Engineer: Which surface does this nanobody cover on its target, a bacterial lipid/polyisoprenoid-binding YceI-like protein?

Target: MNVRLLLAALCCAGASPLAAAADWRMDAAASKLEFVASFERAPAPGVFREFQAQVRLDPADLAASRIEVDIAVTSADMGHADVNRAIRGPEWFDFARFPQAAFRSAELRPVPMTAADGGASRYLARGTLDLKGVQQAVEVPFTWRETADAATMEGELTLQRGSFGIGLGEWAATRVIGPEVRVKFKLRLNKAS

Starting nanobody: QVQLVESGGGPVEAGGSLRLSCAASGRNFPFLSKAWFRQAPGKEREFLSVLRPLSTKASIADSVKGRFTMSRDPAKITVYLQMNGLKPEDTAVYYCAAGEADEDDDLSDPDNYDDWGQGTQVTVSS

Folding the sequences together gives this model.
């Protein structure tokens, strides 16, 4: 009579296990951090060639989850020698004083998935971007796709360069260099042991 | 590759002014160094001015400093050469040129420019 109670536990063969909290480290060779400014109405693309990200993601407790990104601003490359020389200077990134930028999340929230997400989880990270010595609150929407020990994090945000003092003097006016910079990222992450 | 077309040349009396335009097609134009040259009959091309990308000021050749200025119009993808106090010796074909440049390149050297316009004639009479 008691044997019949033990067999019911195996009926849920299709249930996925709950995702566990994990620490993730970025694979730099498989990851990109790109930006696009506007210069005389032409797209002015650039990349940061050196950056790192660490992610703790606990889907059951987003309050314990965090994202930390460190960016070597000195690794910025806009594909033209004269442009690369100019952005080193105090009117732009000011490499001598501010060689690093950082993002630190304060809050992660889930966002409803859309059909375009292909089954990826969506999140909104709110945090602080420290760039050129200026700290600003930013919101970073991203998708998260996970396999057994790897993940892909993708997103895009728009920043106002003037909020960080990037493009000073004559460049503060926006007719030559536009005010918005679109940032795109695609990060490959591996589960840390 | 950028295609360049100069305009605004023509006859002018000594002491007069002209504004030359260089219209560009090609999305790389903002990222190139842009220069004005001129060539009088029987002479080599003479450097007049250059504007580097993300530079606020053009470099101007000593021979025309104080009379010629160079500027850009980002809305029209265009650079200009404003020529004031024109003299008969300013009579020449005026060329717009563009090229990628390193910090060490001699931008007064025409060989450092990949793309050239066909030129516009300026003729200054007494």

Analyst: A patch of helices, strands and loops, where the target's nonpolar F39, V83, W92, W171 and I177 lie alongside charged E40, D82 and R85. All structures and outcomes here are computed, with no experiment behind them. Numbering is sequential along each chain, rather than by an antibody scheme, and substitutions are always the binder's.

Engineer: How would you categorise F31L, R52K, L54D and E100T together?

Analyst: Strongly affinity-reducing, by prediction. In the starting binder, CDR2's L54 rests against target F39, V83, A86, W92, W171 and I177. Burying aspartate there is probably costly, though the mutant has no reliable pose and the four effects cannot be separated.

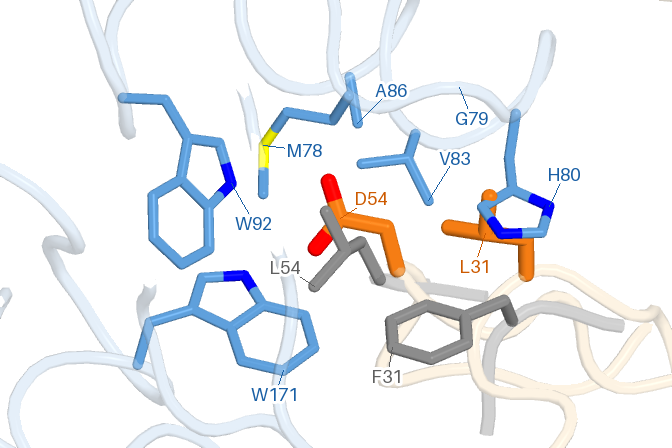
L54D and F31L laid onto the starting pose near target M78, H80, V83 and W171, with old side chains gray, new ones orange and target residues blue. Only one of the repeated predictions is pictured each time, with dashes for its possible hydrogen bonds; the text follows the consensus of the predictions, so the two can differ.

Engineer: Is F31W alone a gain-of-binding mutant?

Analyst: No, it loses predicted binding. CDR1's F31 sits against target F39, A44 and H80. The larger ring may not fit this loop arrangement, but its placement is uncertain.

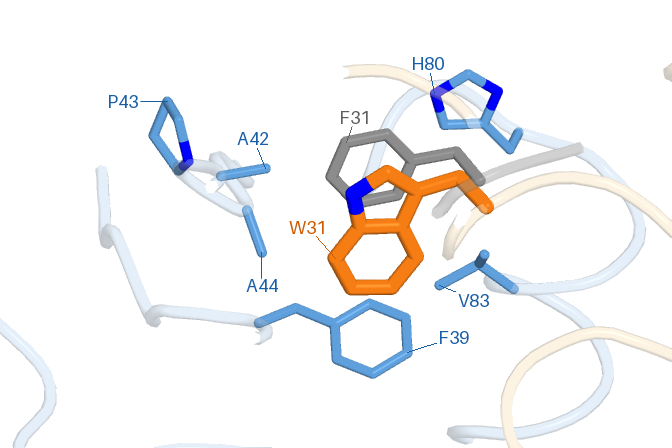
F31W beside target F39, A44, H80 and V83.

Engineer: Suppose R27V, F31W, A101H and D102Y were present. A poorer binder?

Analyst: Yes, predicted to be poorer, with no dependable pose. Binder R27, A101 and D102 only graze the target, and replacing them fails to rescue F31W.

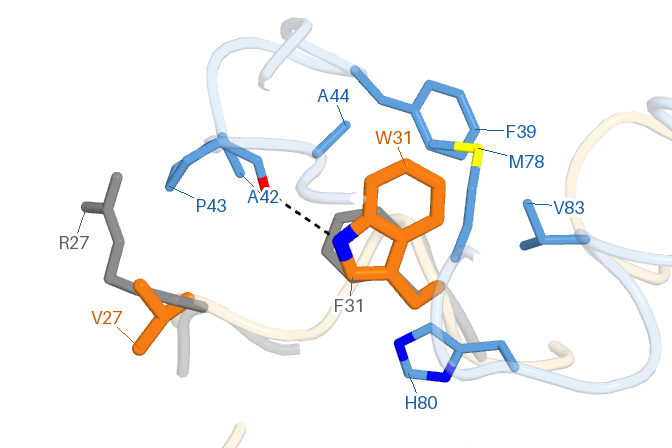
F31W and R27V near target F39, A42 and H80.

Engineer: How would F31Y, R52S, P53I and L54D fare against the starting design?

Analyst: Far worse, as modelled. No pose is clear, but serine cannot keep binder R52's salt bridge to target D82, and aspartate again brings charge to a nonpolar site.

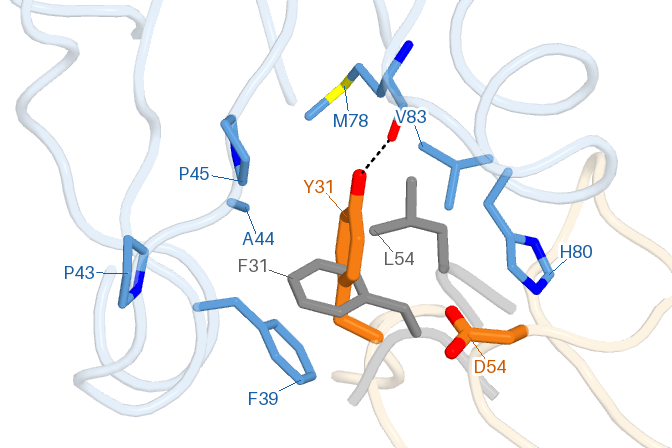
F31Y and L54D near target F39, H80 and V83.

Engineer: What category fits R27K, P30E, L54R and E100Y?

Analyst: Sharply affinity-reducing in the prediction, with the pose unresolved. Binder P30 lies against target F39 and E40, where glutamate might be repelled. Arginine may suit binder L54's greasy surroundings no better than aspartate.

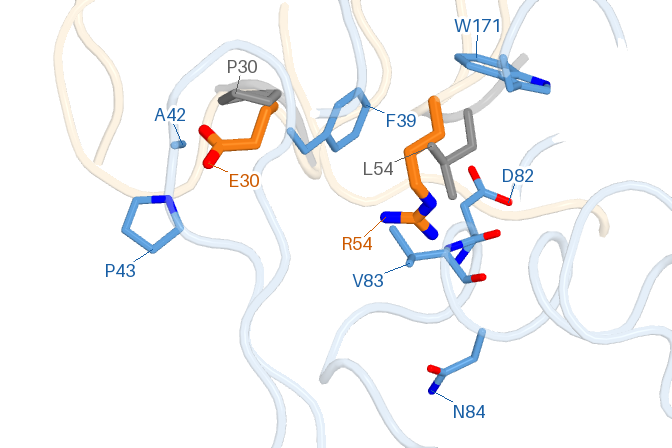
L54R and P30E laid onto the starting pose near target F39, V83 and W171.

Engineer: Do R52Y, L54V, S55N and A101L gain binding?

Analyst: No, predicted binding falls steeply. Tyrosine removes the charge paired with target D82, and valine has less reach than leucine. Either could matter, but there is no trustworthy pose to check.

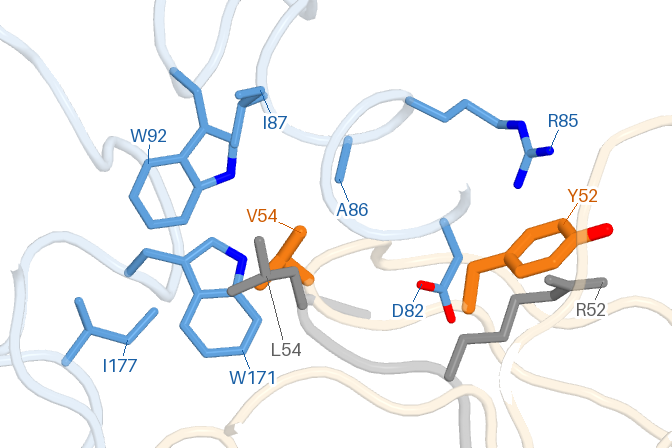
L54V and R52Y near target D82, W92, W171 and I177.

Engineer: Would S55G, E100D, E103D and D105G make a poorer binder?

Analyst: Yes, by prediction. In CDR3, E100 hydrogen-bonds to target H80 and E103 leans on target R85. Shorter acids and flexible glycines might unsettle the loops, though the new geometry is uncertain.

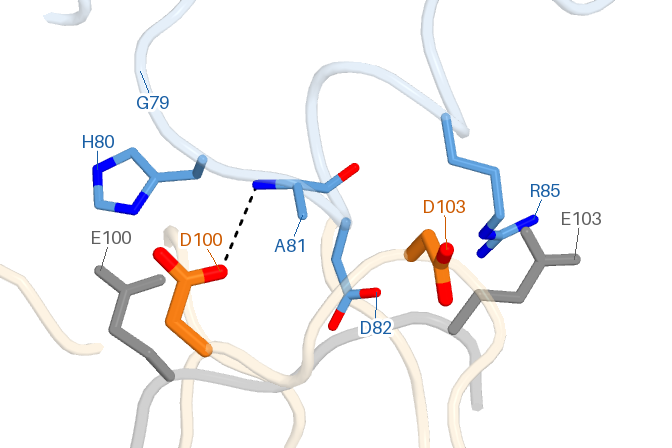
E100D and E103D near target H80, A81 and R85.

Engineer: How would E100D fare alone?

Analyst: Likely on par with the start in predicted binding. Aspartate gives up the hydrogen bond to target H80, but still touches it and bonds to the backbone of target A81. This substitution alone therefore doesn't explain the previous loss.

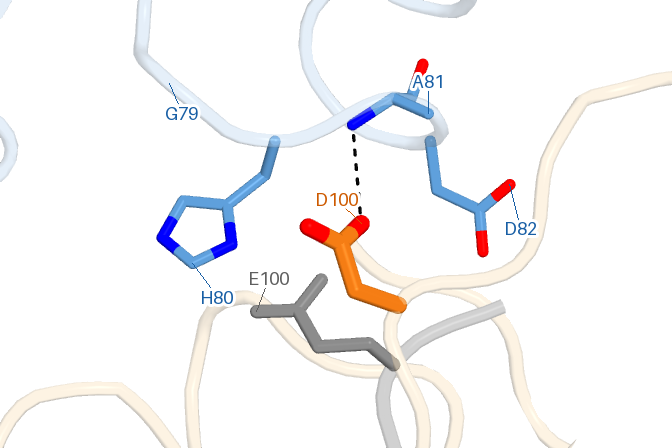
E100D beside target G79, H80, A81 and D82.

Engineer: Categorise P53D, T56N, A101L and D102S.

Analyst: Strongly affinity-reducing, as computed. Binder P53 meets target D82 and V83, while binder T56 meets target E170 and W171. An acid beside D82 could be repelled, but no firm pose confirms that.

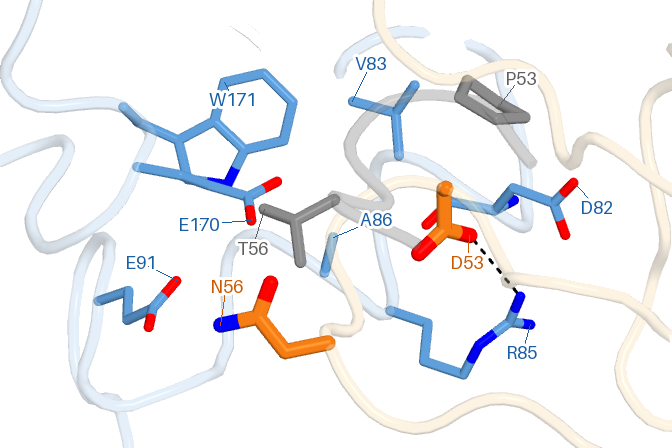
P53D and T56N near target D82, V83, E170 and W171.

Engineer: Should P30M, F31Y, L54V and S55V count as a gain?

Analyst: No, they lose predicted binding and leave the pose in doubt. Binder P30, F31 and L54 all touch target F39, so changing them together plausibly disturbs the fit around that ring.

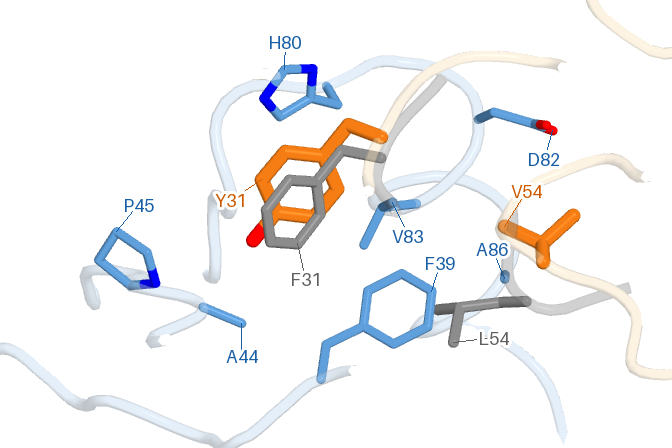
F31Y and L54V near target F39, H80 and V83.

Engineer: Suppose D111S were present. Would binding suffer?

Analyst: No, it is expected to be about as good as before. Neither side chain at this CDR3 position keeps contact with the target. The start remains the best design so far.

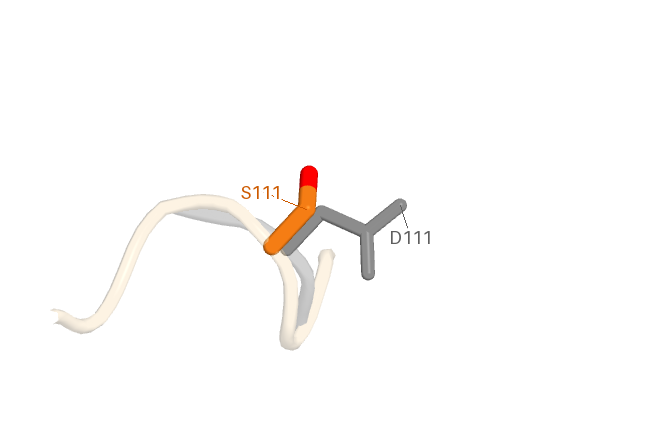
D111S, with no target residue close enough to draw.

Engineer: Were the binder to carry F31G, how would it fare?

Analyst: Worse, by prediction, and without a settled pose. Glycine removes the ring lying against target F39, A44 and H80, suggesting that this packing matters.

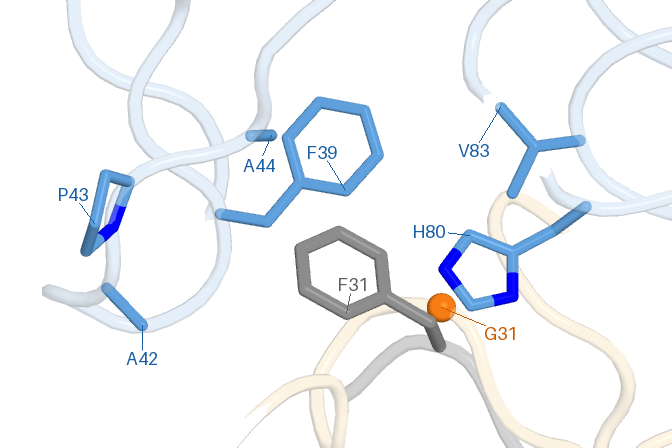
F31G beside target F39, A44 and H80.

Engineer: Which category does L32P fall into?

Analyst: Strongly affinity-enhancing, as predicted. CDR1's L32 has no lasting target contact, whereas proline meets target F39, and the pose shifts. Binder F31 gains target M78, binder P53 gains target H80, and binder K34 forms a salt bridge with target E40. Binder P30 leaves target F39 and E40, while binder R52 escapes the like charge of target R85. Proline restricts the backbone and may favor this new seating. This becomes the best design so far.

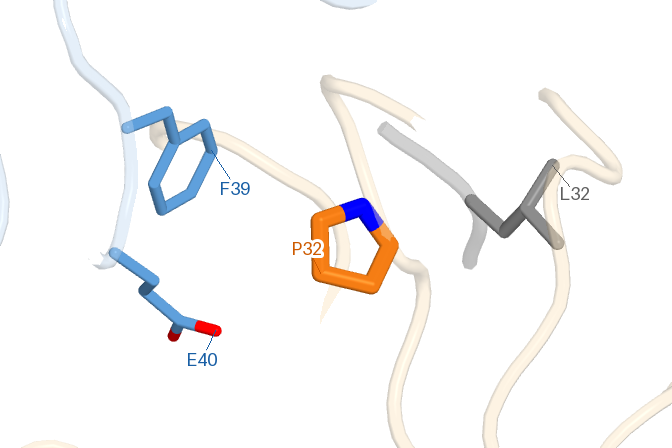
L32P beside target F39 and E40.

Engineer: On that design, do P30F, F31M, E100Q and D102Y gain binding?

Analyst: No, they lose predicted binding. Binder M31 keeps target F39, A44 and V83 but loses M78 and H80. Binder position 100 loses its backbone hydrogen bond to H80, and binder P53 also parts from it. Thinner packing around that histidine may explain the decline.

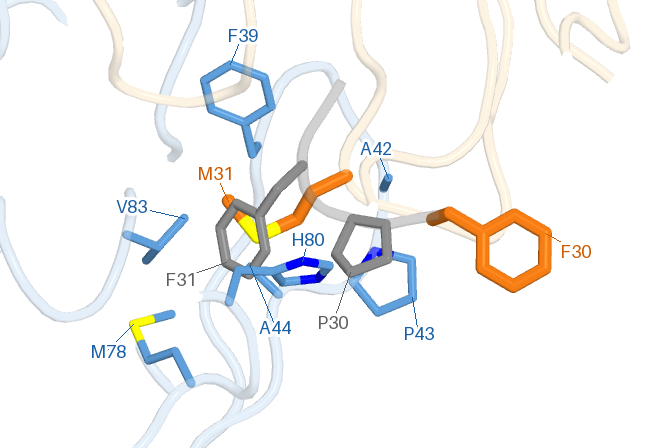
F31M and P30F near target F39, A44, M78 and H80.

Engineer: Suppose the L32P design carried N28R, P30G, F31W and E100D. Would it be poorer?

Analyst: No, it is predicted to be far better. Binder W31 keeps target F39, A44, M78, H80 and V83, reaches I177 and hydrogen-bonds to M78's backbone. Binder R27 gains packing and a hydrogen bond to the backbone of target R41, and binder F29 gains target P43. The new R28 and G30 only brush the target, and D100 has no stable contact.

Tryptophan hurts in the starting design, so context seems decisive: binder P32 or G30 may make room for it. No substitution is isolated here, and all four are carried forward.

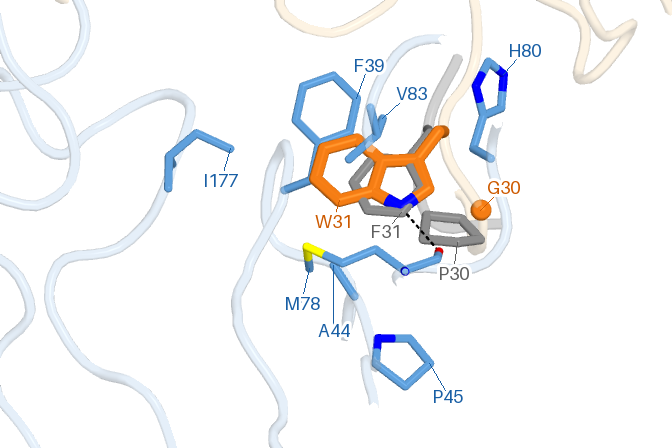
F31W and P30G near target F39, M78, H80 and I177.

Engineer: How would R28H, F29H, P53L and L54Y fare against the best design so far?

Analyst: Far worse, as modelled, with no convincing pose. Binder P53 fits against target H80 and V83, and binder L54 against target V83, A86, W92, W171 and I177. Bulkier replacements may crowd these sites, while histidine may weaken binder F29's contact with target A42 and P43.

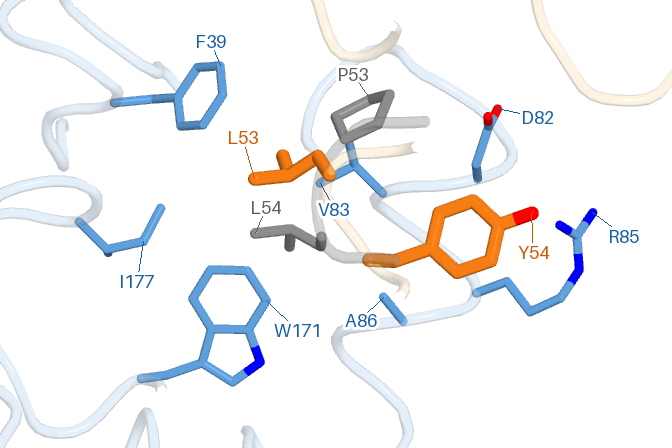
L54Y and P53L near target V83, A86, W171 and I177.

Engineer: Categorise R28W, P53M, S55V and E103Y.

Analyst: Strongly affinity-reducing, by prediction. Binder M53 trades target H80 for F39, and binder Y103 replaces a salt bridge to target R85 with a hydrogen bond. Binder W28 bonds to target E40, but binder R27 and F29 lose target R41 and P43, respectively. The new contacts apparently cannot repay those losses.

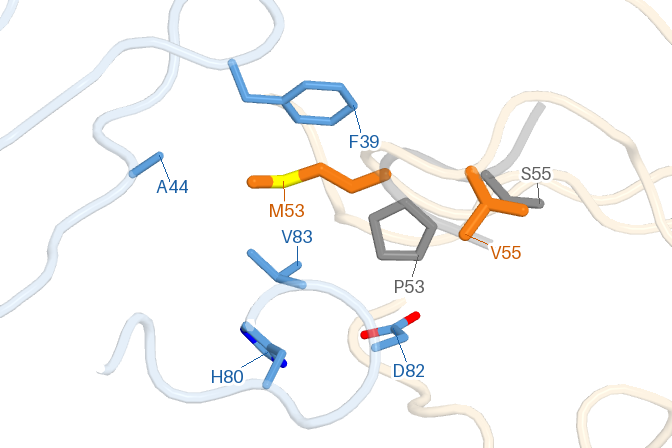
P53M and S55V near target F39, H80 and V83.

Engineer: Which design is best overall?

Analyst: The one carrying N28R, P30G, F31W, L32P and E100D, predicted to bind far better than the start.

Its sequence: QVQLVESGGGPVEAGGSLRLSCAASGRRFGWPSKAWFRQAPGKEREFLSVLRPLSTKASIADSVKGRFTMSRDPAKITVYLQMNGLKPEDTAVYYCAAGDADEDDDLSDPDNYDDWGQGTQVTVSS

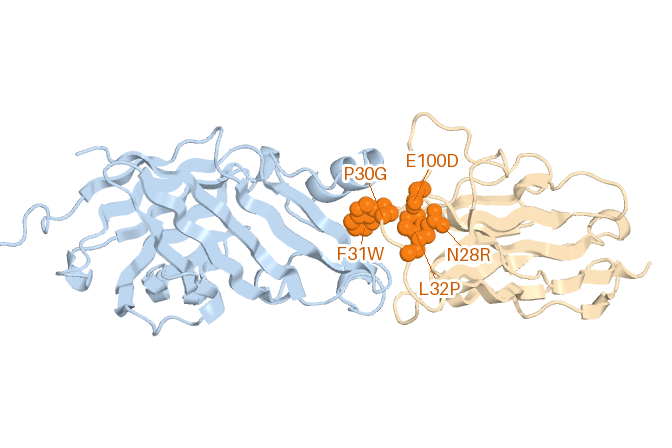
The final complex, with the target pale blue, the binder pale orange and side chains differing from the start as orange spheres.

Engineer: What does this target want from a binder?

Analyst: The predictions favor a nonpolar core built from CDR1 and CDR2. That means proline at binder position 32 against target F39, and an aromatic ring at 31 beside target M78 and H80, with tryptophan favored only in the remodelled loop. Compact P53 and hydrophobic L54 on the binder cover target V83 and its neighbours. Around that core, binder K34, R52 and E103 pair with the opposite charges of target E40, D82 and R85, respectively.

They disfavor stripping the side chain from binder position 31. Charge or altered size at 53 and 54, and giving up the salt bridges, also look unfavorable, although that evidence comes only from combined substitutions.